# Reshaping a nanobody against a BrnT family toxin

The starting design is a nanobody that lays its three CDR loops across strands and helices of the target, a bacterial BrnT family toxin. Every structure and every effect on binding described here is a computational prediction, not a measurement.

Target sequence: MLIERLIWDTWNRDHIAQHDVTPEEVEQVISNEYVFFPSYKGRVVVIGLTDTGRALHITLATHGVETYYVVTARVADRKERAYYQKYKDEQQEVSV

Starting nanobody: QVQLVESGGGLVQAGDSLTLSCAASGRTDNILDLGWFRQHPGKEREFVASINVIIDDTYYADSVKGRFTISRDDVKNMVYLQMNSLKPEDTAVYYCAARLYSPRLTPFGTFDYWGQGTQVTVSS

Computed backbone of the complex, before any changes:
Amino acid sequence: MLIERLIWDTWNRDHIAQHDVTPEEVEQVISNEYVFFPSYKGRVVVIGLTDTGRALHITLATHGVETYYVVTARVADRKERAYYQKYKDEQQEVSV
Amino acid sequence: QVQLVESGGGLVQAGDSLTLSCAASGRTDNILDLGWFRQHPGKEREFVASINVIIDDTYYADSVKGRFTISRDDVKNMVYLQMNSLKPEDTAVYYCAARLYSPRLTPFGTFDYWGQGTQVTVSS
Repeated sequence: MLIERLIWDTWNRDHIAQHDVTPEEVEQVISNEYVFFPSYKGRVVVIGLTDTGRALHITLATHGVETYYVVTARVADRKERAYYQKYKDEQQEVSV
Repeated sequence: QVQLVESGGGLVQAGDSLTLSCAASGRTDNILDLGWFRQHPGKEREFVASINVIIDDTYYADSVKGRFTISRDDVKNMVYLQMNSLKPEDTAVYYCAARLYSPRLTPFGTFDYWGQGTQVTVSS
């Protein structure tokens, strides 16, 4: 999976702030090693670490070629962190 | 590599409730989604419901929303379909299905393993 750009607006910045997550932290996760799985209606769940090692769950909606709107972001739970640890080395390839 | 066995089908009357069960066994540690499909006589299989095993998000076909509930038991490797307010048009063979992890982003709703099916018949 390749993420070239995230789309930010006032709504989604304020929304993730309710979970104590900043846009900078979300950008760090997608710049680091992350894992993902597809979700309903073209959404994608991303799980990964910030530069400080904080694990996040990020839900993205497709917004164009390699461009995604940030729907929500929050701290990852125990099962999501286990999924990250299990697959982080396998999901490193750029998609064709 | 994953085996799925459905149970709980049968003959009921319109308005009744029924719970289907599906037991997953084998290499279940890679399951990403579990779901239910159904096949009406002479028709193709259609999606009914699914659940993601990582985040427990649930999804339903419009025809069953509000009447059916998917759930799972992580410890027992079970998935359930609670079917309420059954109608004659719910008559079908119901299949349990599993989607496994993939290193690539695959389309949602692509399932890899299927059970043998269980018959549900709803009489008027």

Numbering is sequential along each chain, with no antibody scheme. CDR1 reaches target K86 and Y87, CDR2 sits around target F37, Y40 and K79, and CDR3 spans the target's strand residues F36 to Y40 and its helical face from Y83 to Q91. Each design is built on, and compared with, the best design so far.

## 1. What does P to D at position 107 do?

Binder P107, in CDR3, has no lasting contact with the target. The substitution is predicted to be harmful. D107 makes no steady contact either, so contacts don't explain the loss; proline may help shape the loop.

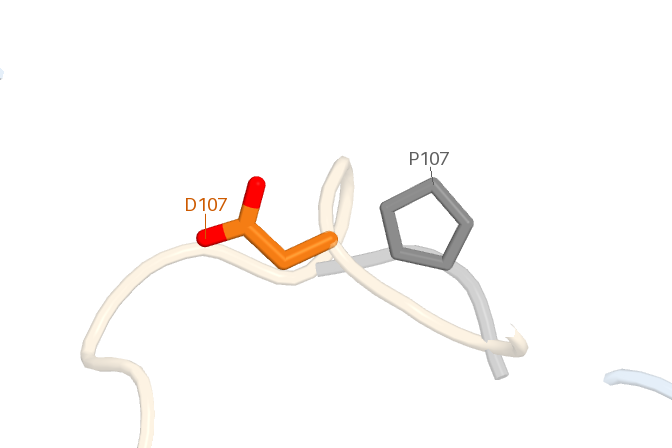
P to D at position 107, with the old side chain gray and the new one orange; target residues, blue in the close-ups, are too distant to appear here. The close-ups each come from a single predicted structure, whose polar contacts are dashed; the discussion ignores those that don't recur across predictions.

## 2. What about I to W at position 54 and D to E at 56?

Binder I54 rests against target F37, E80 and Y83, while D56 forms a salt bridge with target K79. Predicted binding is greatly reduced. No reliable placement emerges, perhaps because tryptophan is too bulky between strand and helix.

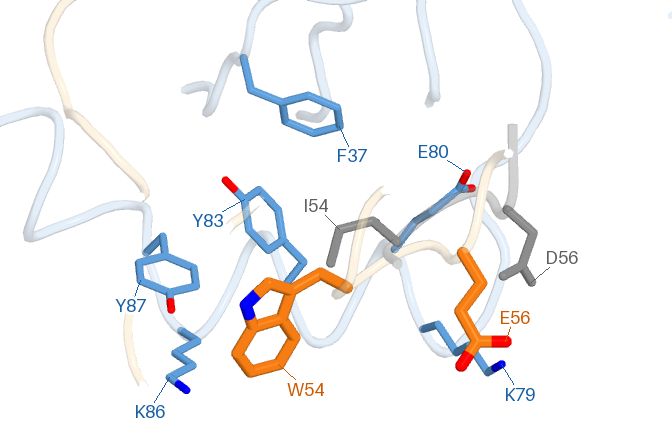
I to W at 54 and D to E at 56, near target F37, K79, E80 and Y83.

## 3. How do L to I at position 32 and Y to E at 101 fare?

Binder L32 touches target F37, and Y101 lies along target Y83, Y87, E90 and Q91. The design ranks far lower, with an uncertain binding mode. Replacing a ring with a negative charge near target E90 is a plausible cause, though isoleucine may contribute.

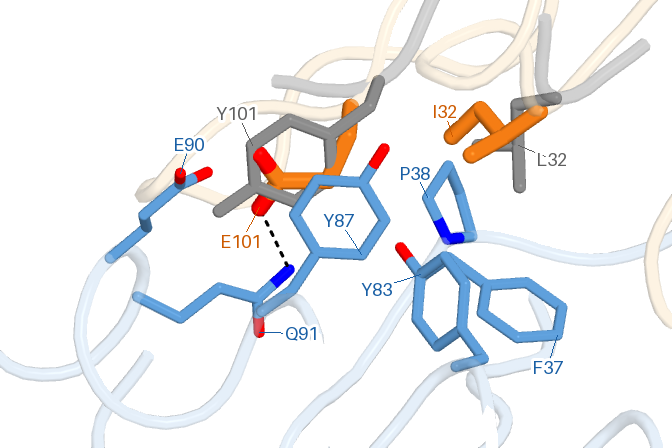
L to I at 32 and Y to E at 101, near target F37, Y83, Y87 and E90.

## 4. What follows from I to T at positions 54 and 55?

Both binder isoleucines contact target F37 and E80; I54 also reaches target Y83, and I55 target H57. The pair is predicted to destabilize the complex severely, leaving no dependable pose. Polar threonines probably cover the target's aromatic rings poorly.

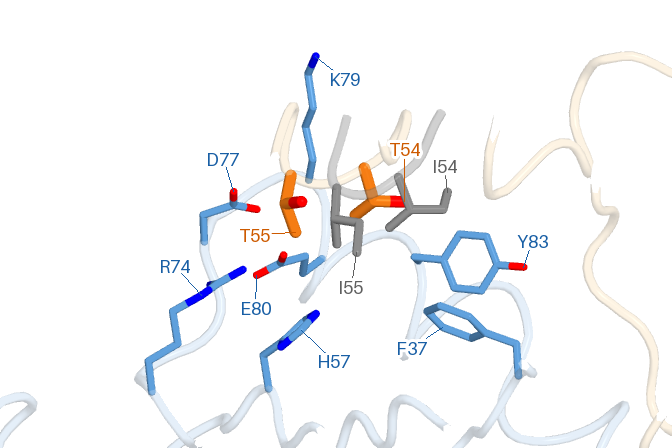
I to T at 54 and 55, near target F37, H57, E80 and Y83.

## 5. What do D to E at position 56 and L to I at 105 bring?

Binder D56 pairs with target K79, and L105 nestles against target F36, P38 and V44. Predicted binding is sharply reduced, and the nanobody cannot be placed with confidence. Isoleucine branches closer to the backbone than leucine and may fit badly, although the substitutions are not separated.

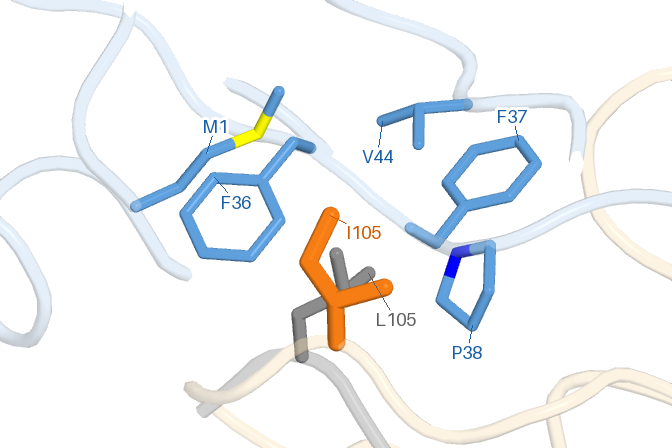
L to I at 105, near target F36, P38 and V44.

## 6. What about S to N at position 102 and F to M at 108?

Binder S102 makes a backbone hydrogen bond to target Q91, and F108 leans on target S39 and Y40. Together the substitutions are predicted to be very harmful. With no trustworthy pose, the cause stays open, but methionine may miss the ring's broad contact.

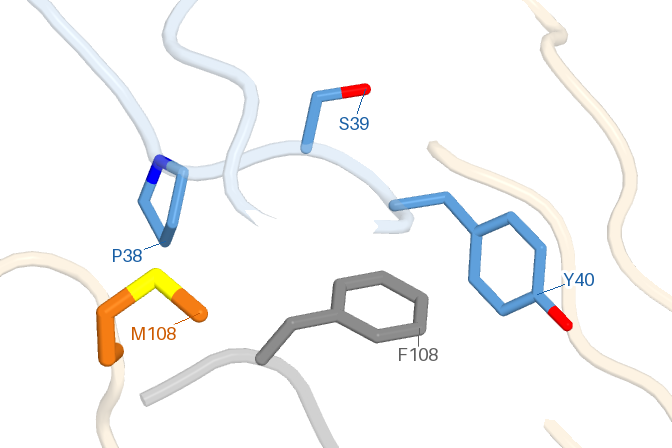
F to M at 108, laid onto the earlier design's pose beside target P38, S39 and Y40.

## 7. How do Y to R at position 59 and L to F at 105 fare?

Binder Y59 hydrogen-bonds to target S39 and touches Y40, while L105 occupies the target patch around F36. This design ranks much lower and finds no convincing position. Phenylalanine could crowd the patch, or arginine could replace the ring poorly.

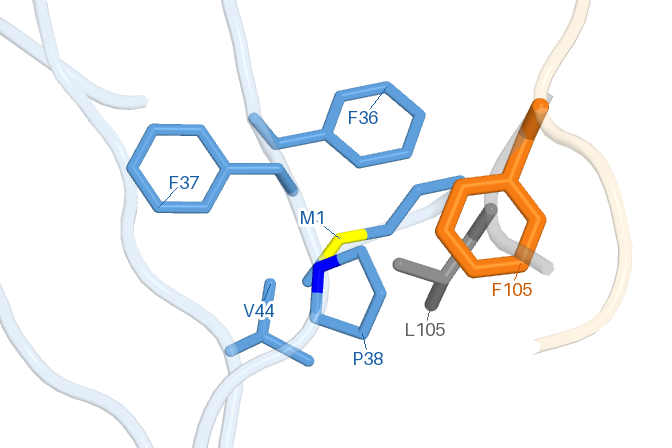
L to F at 105, near target F36, P38 and V44.

## 8. What follows from L to T at position 105 and T to M at 106?

Binder L105 meets target F36, P38 and V44, whereas T106 only grazes target P38. The substitutions are predicted to destabilize the complex greatly, and its arrangement becomes uncertain. Threonine may be too short and polar for this hydrophobic patch.

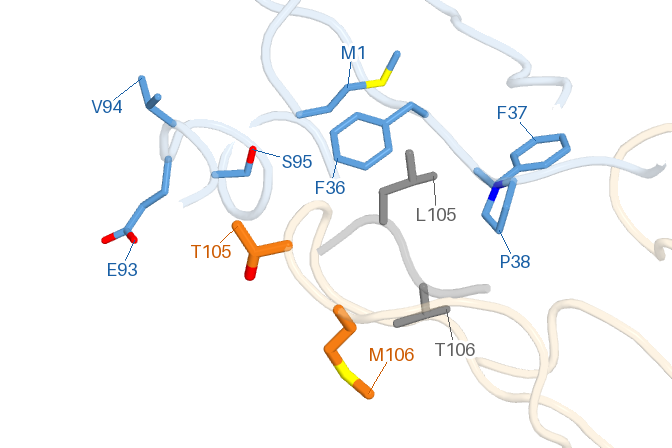
L to T at 105 and T to M at 106, laid onto the earlier design's pose near target F36, F37 and P38.

## 9. What does R to K at position 99 do?

Binder R99, in CDR3, sits against target P38. Predicted binding is improved, and K99 is carried forward. Lysine keeps the positive charge but only brushes that proline, so the contacts don't account for the gain.

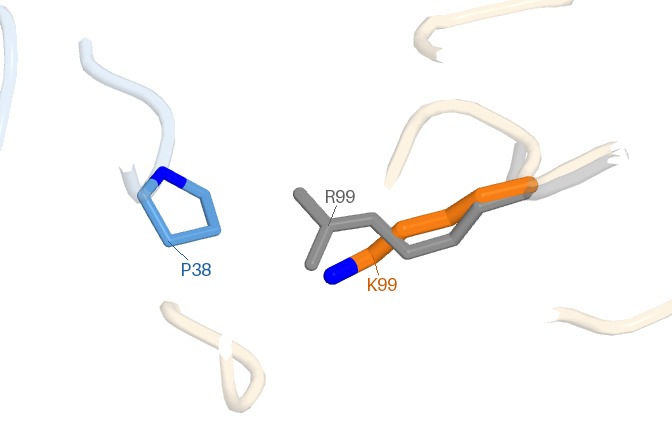
R to K at 99, beside target P38.

## 10. What about N to R at position 30 and Y to F at 101?

Binder N30 hydrogen-bonds to target K86 and Y87. Y101 now touches target Y83 and Y87 and hydrogen-bonds to Q91. The design ranks higher, and both substitutions stay.

R30 lies against target Y87 and forms a salt bridge with E90, while F101 covers target Y83, Y87, E90 and Q91. The new charge pair and the more hydrophobic ring may each help.

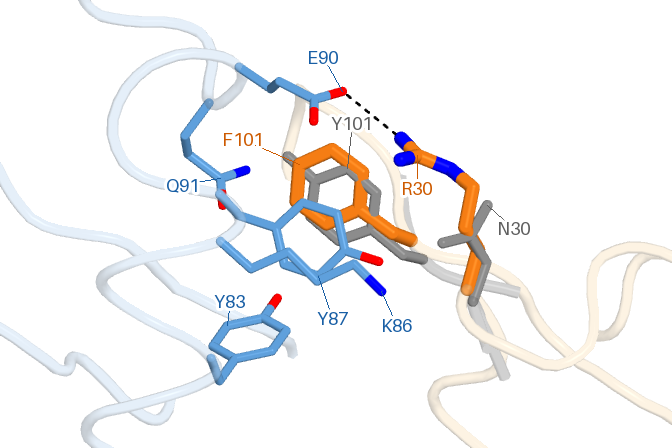
N to R at 30 and Y to F at 101, near target Y83, Y87, E90 and Q91.

## 11. How does D to E at position 29 fare?

Binder D29 holds target K86 through a backbone hydrogen bond and a salt bridge. Predicted binding is essentially unchanged, and D29 stays. E29 keeps only the hydrogen bond, and binder R30 and P103 also lose contacts, suggesting that this salt bridge is dispensable.

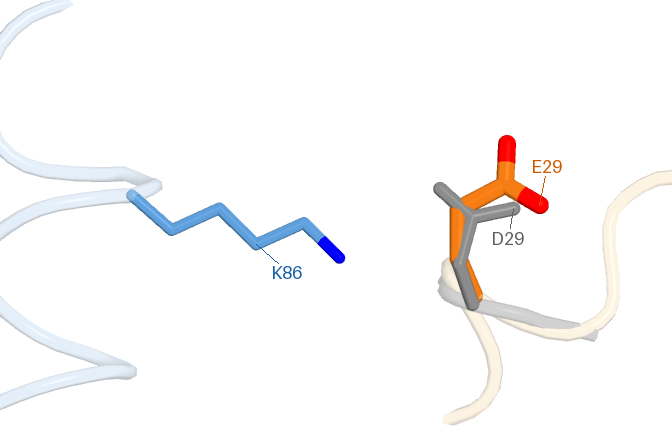
D to E at 29, beside target K86.

## 12. What do I to Y at position 55 and F to A at 108 bring?

Binder I55 contacts target F37 and E80, and F108 covers target P38, S39 and Y40. The pair is predicted to be very harmful, with no credible pose. Tyrosine may overfill one site while alanine underfills the other.

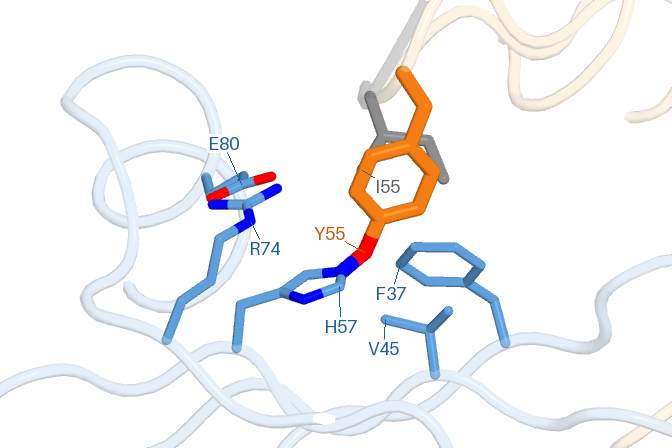
I to Y at 55, near target F37, H57 and E80.

## 13. What about D to L at position 29 and L to V at 105?

Binder D29 engages target K86, and L105 touches target F36, F37, P38 and V44. The design ranks far lower and lacks a reliable placement. Every replacement of L105 has accompanied a large predicted loss, hinting that leucine's shape matters, though none was made alone.

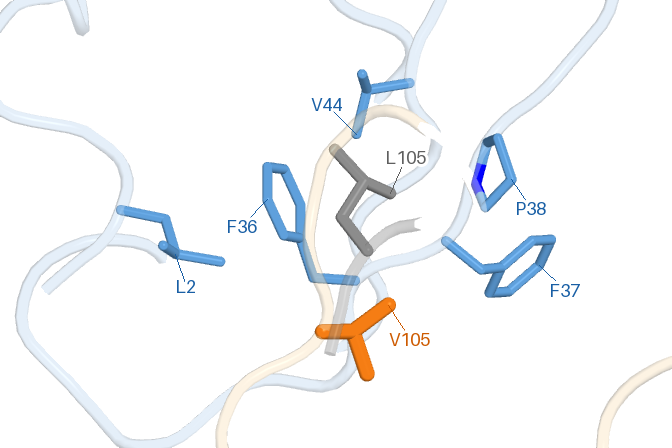
L to V at 105, near target F36, F37, P38 and V44.

## 14. What follows from D to E at position 56 and Y to W at 59?

Binder D56 pairs with target K79, and Y59 rests on target Y40. The substitutions are predicted to be harmless but offer no clear gain, so neither is kept. E56 preserves the salt bridge and W59 the ring contact. This suggests that E56's partners drove the losses in designs 2 and 5.

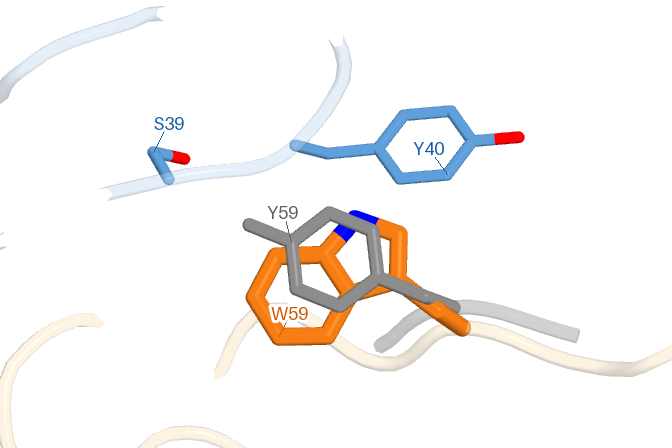
Y to W at 59, beside target S39 and Y40.

## 15. How do D to E at position 56 and F to L at 101 fare?

Binder D56 bridges to target K79, while F101 spans target Y83, Y87, E90 and Q91. Predicted binding is greatly reduced. E56 keeps its bridge, but L101 reaches only the tyrosines, and binder D29, N52 and V53 lose contacts. Since E56 was tolerated in design 14, leucine is the likelier cause.

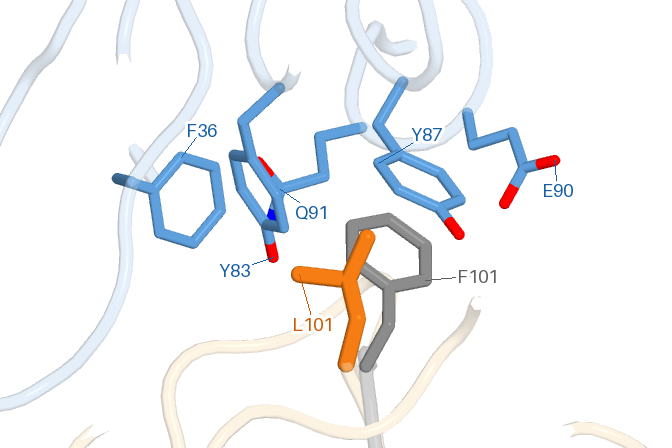
F to L at 101, near target Y83, Y87, E90 and Q91.

## 16. What do F to L at position 101 and F to Y at 108 bring?

Binder F101 lies along the target helix, and F108 against target P38, S39 and Y40. This design ranks much lower. Y108 retains those contacts and binder I55 gains target H57, but L101 again misses target E90 and Q91. Binder D29, V53 and P103 lose backbone hydrogen bonds, so the ring at 101 may steady the wider interface.

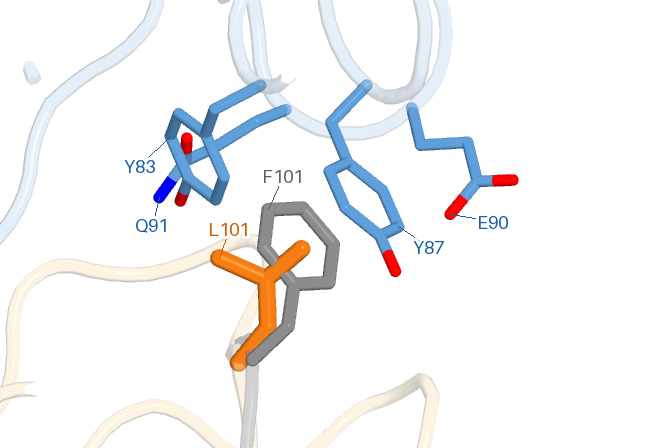
F to L at 101, near target Y83, Y87, E90 and Q91.

## 17. What about N to D at position 52 and F to A at 108?

Binder N52 touches target F37, and F108 target P38, S39 and Y40. The pair is predicted to destabilize the complex. D52 only skims target F37 and P38, A108 keeps the same neighbors, and binder S50 gains a hydrogen bond to target Y40. A smaller contact surface, or a charge beside nonpolar residues, could explain the loss.

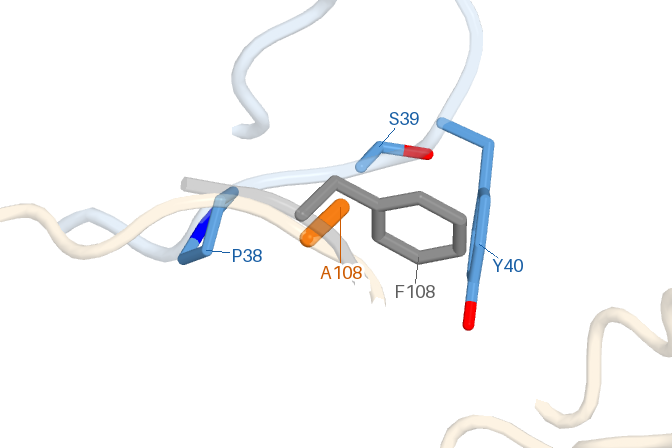
F to A at 108, beside target P38, S39 and Y40.

## 18. How do I to V at position 54 and I to L at 55 fare?

Both binder isoleucines meet target F37 and E80, with I54 also touching target Y83. The substitutions are predicted to be helpful, and both are kept. V54 and L55 retain those partners, while binder R30 loses target Y87 and N52 loses target F37. The contacts reveal no obvious gain, so a subtly better hydrophobic fit is only a guess.

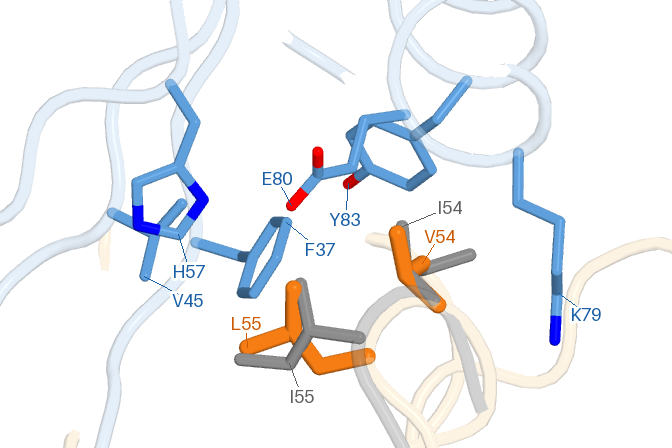
I to V at 54 and I to L at 55, near target F37, E80 and Y83.

## The resulting design and what this target wants

Design 18 is the best overall. It carries R30, V54, L55, K99 and F101, ranks far higher than the start, and has a confidently predicted interface.

Final nanobody: QVQLVESGGGLVQAGDSLTLSCAASGRTDRILDLGWFRQHPGKEREFVASINVVLDDTYYADSVKGRFTISRDDVKNMVYLQMNSLKPEDTAVYYCAAKLFSPRLTPFGTFDYWGQGTQVTVSS

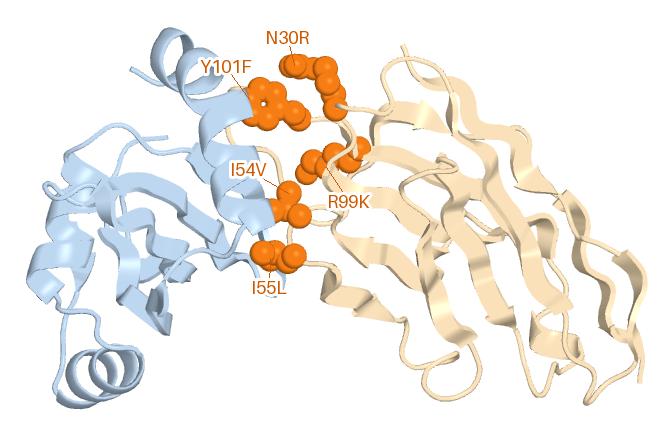
The final complex, with the target pale blue, the binder pale orange and the side chains that differ from the start as orange spheres.

The predictions favor a hydrophobic center: modest aliphatic side chains at binder positions 32, 54 and 55 around target F37, and leucine at 105 against target F36, P38 and V44. They favor rings at 101 along the target helix, and at 59 and 108 beside target Y40. Around this center, they favor an acid at 56 facing target K79, arginine at 30 facing target E90, lysine at 99 and proline at 107.

Most substitutions came in pairs, so individual blame is tentative. Still, the predictions argue against large rings or threonines at 54 and 55, replacing L105, and giving up the ring at 101 or 108.